Side-chain replacements in a nanobody against a Desulfurella ASCH domain-containing protein

The target, an ASCH domain-containing protein from Desulfurella: MIAKENLKTIICQKAQDLEVGQYLDIRSYKRNRSVLLVRLQDSYRLIENGFRKLDINLDFDGLKAILKIIERIEFPRSHTIRIYKMDNFDETKMNLKRKKL

The starting binder, a 125-residue nanobody: QVQLVESGGGSVQAGGSLRLSCVASGDTFRLHRFGWFRQAPGKEREGVAALLRIVDRTYYADSVKGRFTVSLDNAKNTVYLQMNSLKPEDTALYYCAASESLLVGGRAFRSFDYWGQGTQVTVSA

The predicted pose of the binder on its target:
């Protein structure tokens, strides 16, 4: 419970610090599920690739709304979650597996 | 692409009810937000109700809260607007709209990509 609440707060804080074109790469501990959160001019693009597949545009308040659902679906246990801040989102590379970060 | 077709408009006396339907066809799986809008003669178009599929949230204009309900039947790709306790001020051409973007709160009524042709609702005193 606390880890899920902390995860949403941490993701929201990091999302506000993104510059346009930067993104968050959010992964399960085993790196087999991912959520990418790309900063756009006045919005975000969220790309979910795990138990569910989703690719959607949303604003910050929409991000807060969907994160509760994403935490339940993709990160059902309050374990270590991997979060990386990345530069220069490139759609041609978004499906690459990350082995080590 | 996506087509939206409204139906269920008509004339009713004040205090009555109507249910509007909006059937979506085409590439509907990408539609994440639906809206109902209305425009009375000589007035600007205004948002009435919005429904966010993925987060299962609804929003209403203050003027219709408690009287109108928006809902979605995913199996039929149909969005409904149940309008109860109708007032003469509800007289307008009602439009269905849809978007691929998730916007919440006050922005839930912004930036719709697809629009229907409208259905007339007339409420007599």
């Amino acid at each position: 419970m606390i880890a899920k609440e902390n995860l949403k707060t941490i993701i929201c804080q990091k999302a506000q610090d993104l510059e346009v074109g930067q993104y968050l790469d959010i992964r399960s501990y085993k790196r087999n599920r991912s959520v990418l959160l790309v900063r756009l001019q006045d919005s975000y693009r969220l790309i979910e690739n795990g138990f569910r597949k989703l690719d959607i545009n949303l604003d910050f308040d929409g991000l807060k709304a969907i994160l509760k659902i994403i935490e339940r679906i993709e990160f059902p246990r309050s374990h270590t979650i991997r979060i990386y801040k990345m530069d220069n989102f490139d759609e041609t590379k978004m499906n690459l597996k990350r082995k080590k970060l | 692409q996506v087509q939206l077709v409204e139906s269920g408009g008509g004339s009713v006396q004040a205090g009555g009810s109507l249910r509007l339907s909006c059937v979506a066809s085409g590439d509907t799986f990408r539609l994440h937000r639906f809206g109902w809008f209305r425009q009375a003669p000589g007035k600007e178009r205004e948002g009435v109700a919005a429904l966010l599929r993925i987060v299962d949230r609804t929003y209403y204009a203050d003027s219709v809260k408690g009287r109108f309900t928006v809902s979605l039947d995913n199996a039929k790709n149909t969005v409904y607007l149940q309008m109860n306790s109708l007032k003469p001020e509800d007289t307008a051409l009602y439009y269905c709209a849809a978007s691929e973007s998730l916007l919440v709160g006050g922005r839930a009524f912004r930036s719709f990509d697809y629009w229907g042709q409208g259905t007339q609702v007339t409420v007599s005193a």

The site on the target spans a strand (L54, I56, N57, L58), a helix (D61, G62, A65, I66, I69) and loop residues R52, D59 and L101. At the start, the nanobody's CDR1 rests H32 on target I56, CDR2 reaches the helix and target L54, and CDR3 meets the strand, D59 and the start of the helix. Numbering runs sequentially along each chain and follows no antibody scheme.

Every structure here is computed, and every effect on binding is a prediction drawn from the modelled interface, not a measurement. Each design applies replacements in the binder to the best sequence so far, called the parent sequence, and is compared with it.

1. The replacement R107L, in CDR3, is expected to hurt binding. In the parent sequence, binder R107 forms a salt bridge with target D59. Leucine has no charge to offer that carboxylate, and the variant cannot be placed on the target with confidence. Losing the charge pair is a plausible cause. The starting sequence remains the parent.

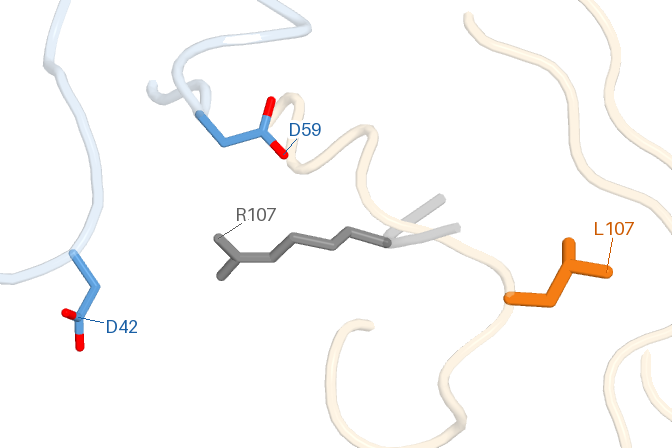
R107L overlaid on the parent's pose near target D42 and D59, with the old side chain gray, the new one orange and target residues blue. Dashes in these pictures mark polar contacts in a single prediction; the description keeps to bonds found in a majority of the models.

2. With I54A, V104D and R107K together, the design underperforms in silico. Binder I54, in CDR2, lies against target L54 and I66, and alanine offers much less nonpolar surface. Binder V104, in CDR3, touches target D61 and G62, so aspartate would bring like charges together. Lysine keeps the charge at 107 with a shorter reach. No reliable pose emerges, and the blame cannot be divided.

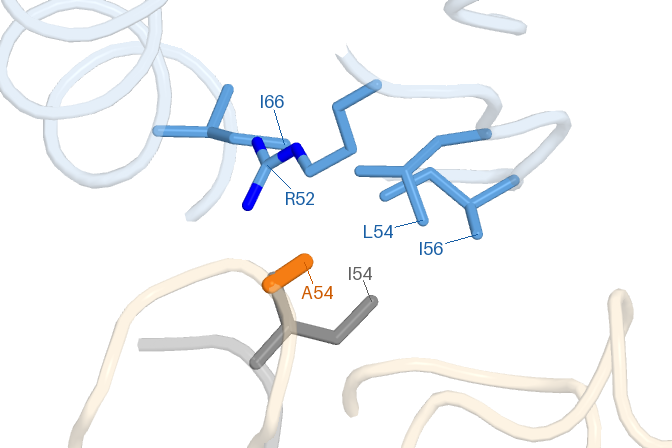
I54A with target R52, L54, I56 and I66.

3. V104H alone is expected to hurt. Valine sits against target D61 and G62 at the start of the helix, whereas the histidine variant has no well-defined binding position. The larger ring may be hard to accommodate so close to the target's backbone. The parent sequence keeps V104.

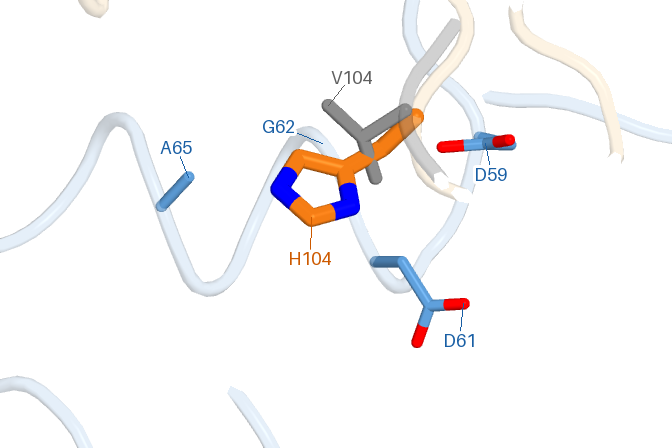
V104H with target D59, D61, G62 and A65.

4. The combination of R57Y, L102M and R107Y underperforms in silico. Binder R57, in CDR2, leans on target A65. Binder L102, in CDR3, nestles among target I56, L58, G62 and I66 while its backbone hydrogen bonds to that of target N57. Methionine is nonpolar too, but longer and more flexible, and the tyrosines remove positive charge, including the partner of target D59. The pose becomes uncertain, and any of these changes could be responsible.

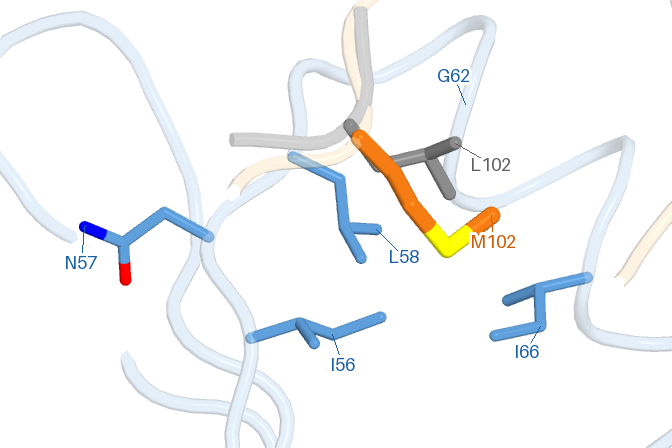
L102M with target I56, N57, L58, G62 and I66.

5. R57N is expected to hurt the interaction. The long arm of binder R57 reaches target A65, and the shorter, neutral asparagine leaves the complex without a dependable arrangement. Reach or charge may matter here, although so modest a contact does not fully explain the result.

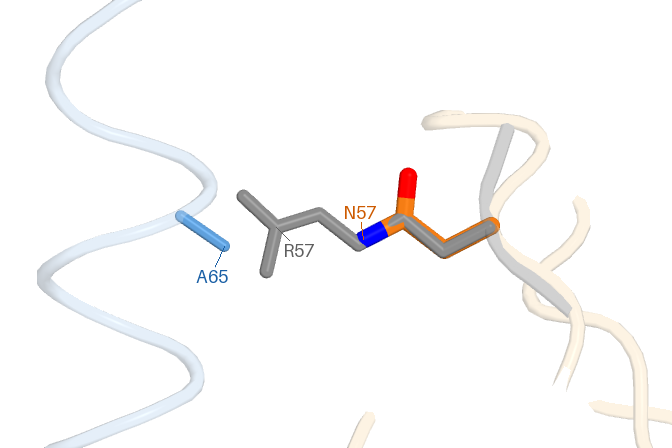
R57N overlaid on the parent's pose beside target A65.

6. The design carrying L102R and R107N underperforms its parent in silico. The first replacement puts a charged group where leucine meets the nonpolar target residues I56, L58 and I66, and burying a charge is generally costly. The second gives up the salt bridge to target D59. Either could explain why the binder finds no convincing placement.

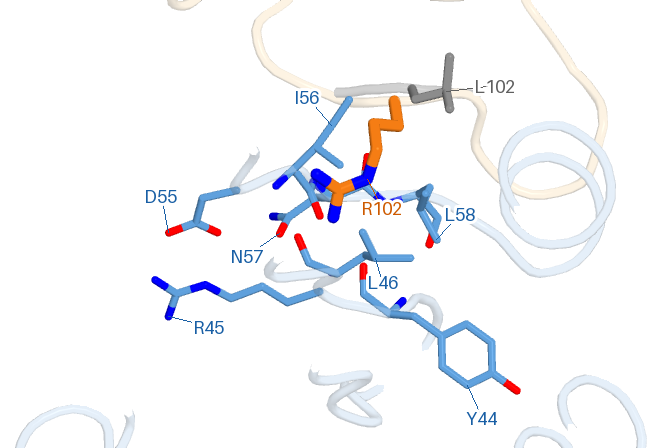
L102R overlaid on the parent's pose, with target residues including Y44, I56, N57 and L58.

7. S101G, in CDR3, is expected to hurt. Binder S101 only grazes target N57, yet the glycine variant has no trustworthy pose. That faint contact explains little. One possibility is that glycine loosens the backbone right beside binder L102, which has to line up with the target strand. Serine is retained.

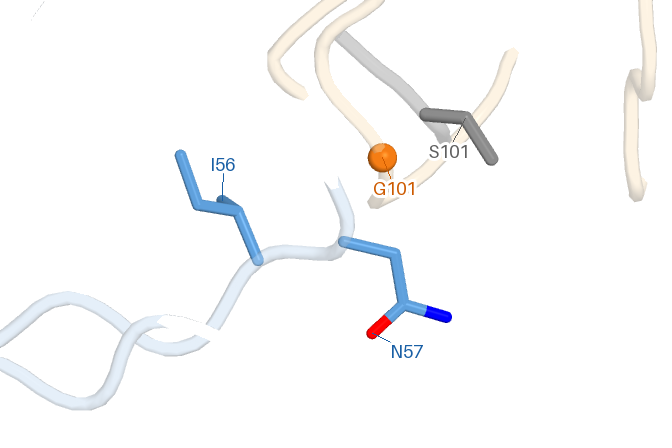
S101G with target I56 and N57.

8. Pairing R57D with L102Y gives a design that underperforms in silico. Aspartate shortens the side chain that reaches target A65 and reverses its charge, near a helix that carries the acidic D61. Tyrosine asks the space between target strand and helix to accept a ring and a hydroxyl in place of leucine. Both are plausible liabilities, but the unresolved pose cannot distinguish them.

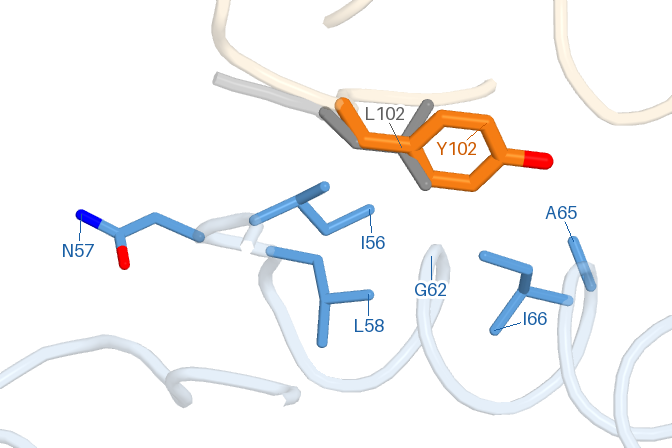
L102Y with target I56, N57, L58, G62, A65 and I66.

9. L102F and R107A together are expected to hurt. Phenylalanine preserves the nonpolar character that suits target I56, L58 and I66, but is wider and more rigid than leucine. Alanine cannot pair with target D59. The binder's position is again unclear, and since removing R107 is already unfavorable in design 1, this is weak evidence against the ring itself.

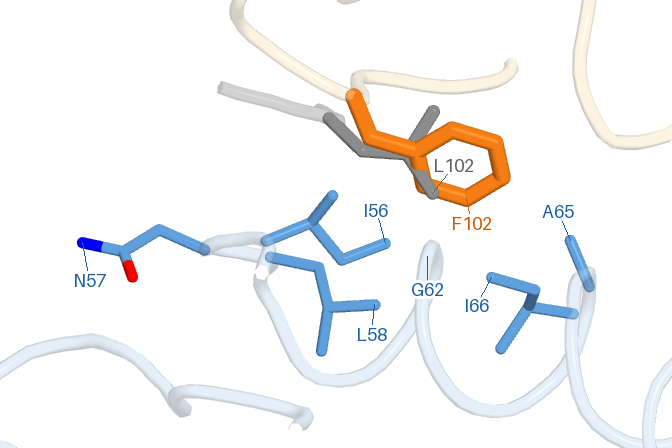
L102F with target I56, N57, L58, G62, A65 and I66.

10. The design with R57K and S101L underperforms in silico. Lysine keeps a long, positive side chain where arginine meets target A65, while leucine adds nonpolar bulk where serine brushes target N57. No firm pose is obtained, so there are no new contacts to show which replacement matters.

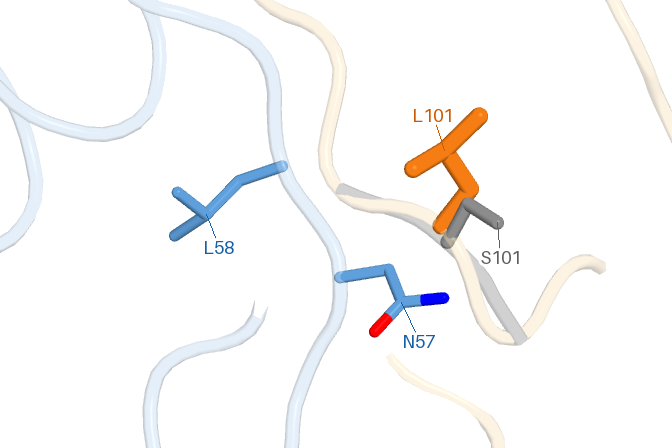
S101L with target N57 and L58.

11. R57K on its own is expected to hurt. Its placement is also unreliable, so design 10 needs no contribution from S101L to fall behind. Taken with R57N, this suggests that positive charge alone is insufficient at binder position 57. Arginine's length or flat guanidinium group may count, though the contact with target A65 does not reveal why.

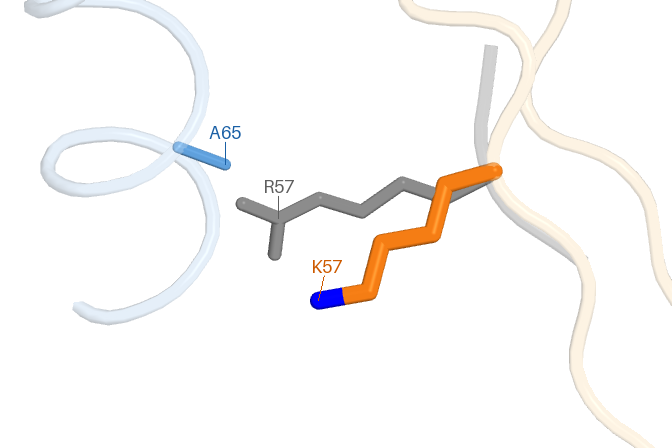
R57K overlaid on the parent's pose beside target A65.

12. R107H underperforms the parent sequence in silico. Histidine is shorter than arginine and mostly uncharged at neutral pH, making it a poor substitute in the salt bridge with target D59, and no clear pose results. Together with R107L, this suggests that the starting interface relies on that charge pair.

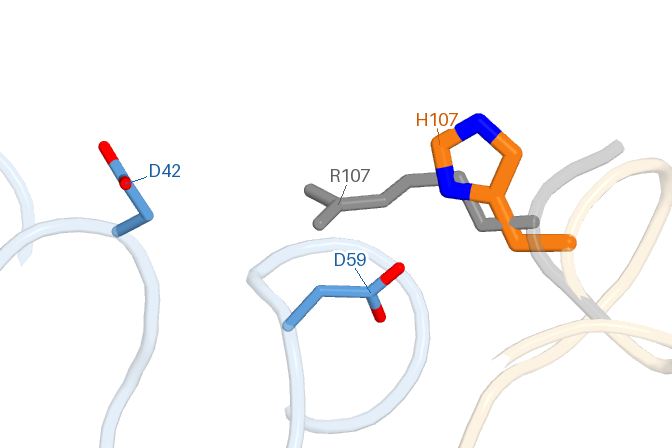
R107H with target D42 and D59.

13. I54V, L103G and V104T, made together, are expected to hurt. Valine trims the binder side chain lying on target L54 and I66. Glycine removes the CDR3 leucine that rests on target D59, and threonine adds a hydroxyl beside target D61 and G62. Each reduces nonpolar surface, but their effects cannot be separated and the pose is doubtful. The parent is still the starting sequence.

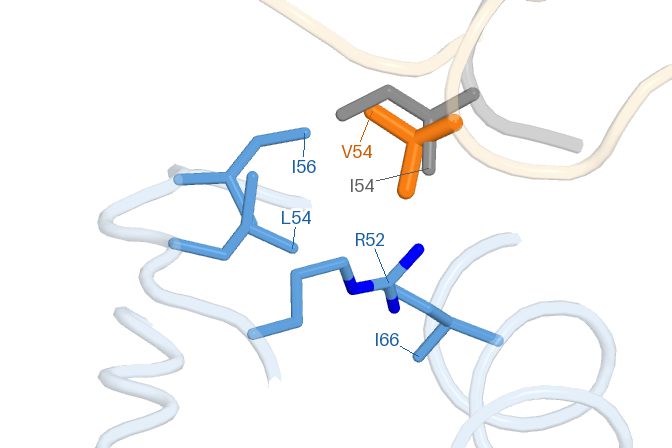
I54V with target R52, L54, I56 and I66.

14. The design with F29S and I54L outperforms its parent in silico. Binder position 29, in CDR1, makes no lasting contact with the target as either residue. At binder position 54, leucine keeps isoleucine's contacts with target L54 and I66 and also reaches I56. Branching one carbon farther from the backbone may fit this nonpolar patch better, although an indirect effect of F29S cannot be excluded. Both replacements enter the parent sequence.

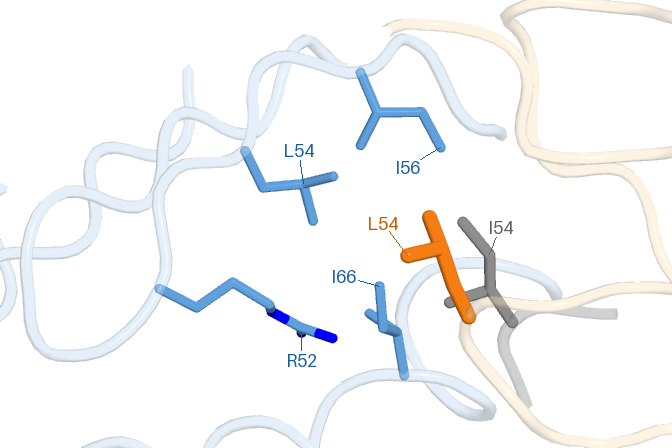
I54L with target R52, L54, I56 and I66.

15. S101L with R107L is expected to hurt, and by a large margin. The pair swaps the serine that skims target N57 for a bulkier residue and removes the salt bridge to target D59, leaving no credible pose. R107L is unfavorable by itself in design 1, but that comparison uses a different parent, so the larger drop cannot be assigned to S101L. Design 14 remains the parent.

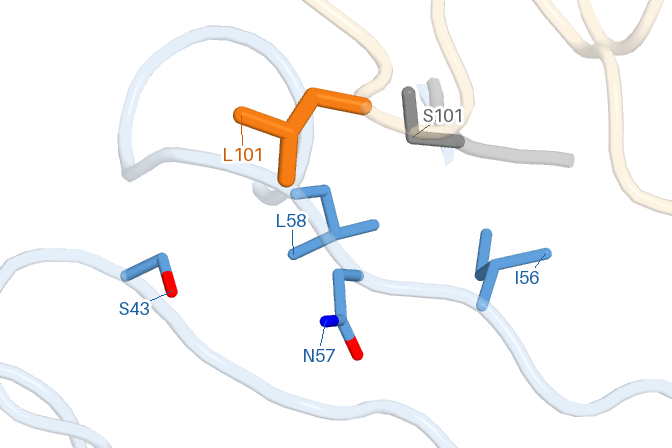
S101L with target S43, I56, N57 and L58.

16. V104G is expected to help. Valine's contacts with target D61 and G62 give way to a hydrogen bond from the glycine backbone to target D59. Nearby, binder L102 gains a backbone-to-backbone hydrogen bond with D59, and binder L103 now touches target L58. Removing the side chain appears to let CDR3 settle closer along the target's backbone, which also fits the poor result with bulky histidine. G104 joins the parent sequence.

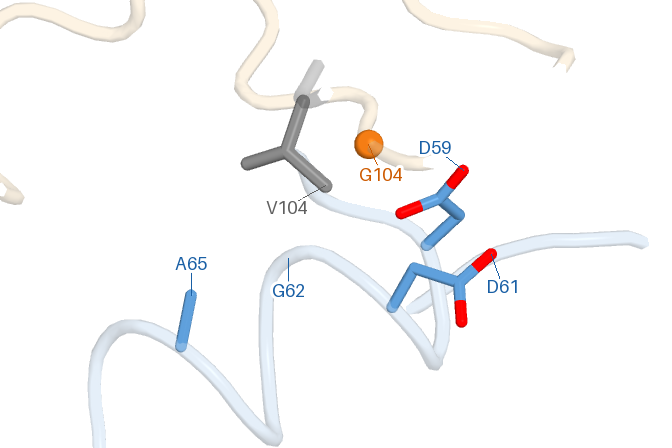
V104G with target D59, D61, G62 and A65.

17. With V55A, S101V and L102V, the design outperforms its parent in silico. In CDR2, A55 keeps contact with target A65 and I66 but no longer reaches I69. Binder V101 lies against target N57 and L101, where serine only grazed N57. Binder V102 gives up target I56 and I66 but keeps L58, G62 and the backbone hydrogen bonds to N57 and D59. Elsewhere, binder L103 loses target L58, and binder R107 loses its contact and salt bridge with D59. Valine favors an extended backbone, so the new valines may steady the pairing with the target strand, though no replacement is tested alone. All three are kept.

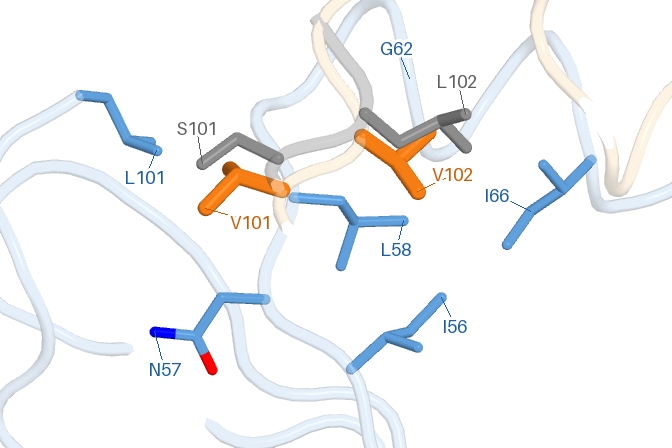
L102V and S101V with target I56, N57, L58, G62, I66 and L101.

Design 17 is the best overall, carrying F29S, I54L, V55A, S101V, L102V and V104G. It outperforms the starting nanobody by a wide margin in silico, although its predicted interface is only moderately confident.

Its sequence is: QVQLVESGGGSVQAGGSLRLSCVASGDTSRLHRFGWFRQAPGKEREGVAALLRLADRTYYADSVKGRFTVSLDNAKNTVYLQMNSLKPEDTALYYCAASEVVLGGGRAFRSFDYWGQGTQVTVSA

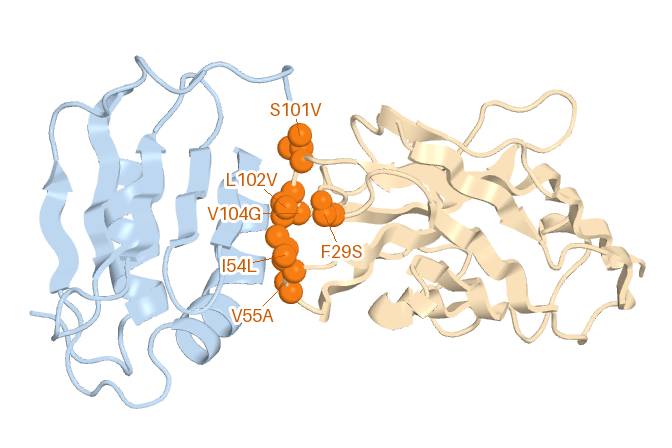
The whole final complex, with the target pale blue, the binder pale orange and side chains that differ from the start as orange spheres.

Against this target, the predictions favor a CDR3 that lies close along target residues 57 to 59. Binder positions 102 and 104 supply the backbone hydrogen bonds to N57 and D59. Glycine at 104 is supported by a replacement made alone, while compact, nonpolar valines at 101 and 102 are supported only as part of a combination. Binder L103 rests on target D59.

Around this core, the favored arrangement has binder H32 on target I56, a leucine at binder 54 against target L54 (its only partner in the final model), a small nonpolar residue at 55 against target A65 and I66, and arginine at 57 over A65. Binder R107 is worth keeping, since every design that replaces it underperforms, even though the final model does without its salt bridge.

The predictions argue against histidine at binder 104, glycine at 101, asparagine or lysine at 57, and leucine or histidine at 107, each tested alone on the starting sequence. Long, aromatic or charged side chains at 102, leucine at 101 and smaller residues at 54 appear only in unfavorable combinations, so the case against them is weaker.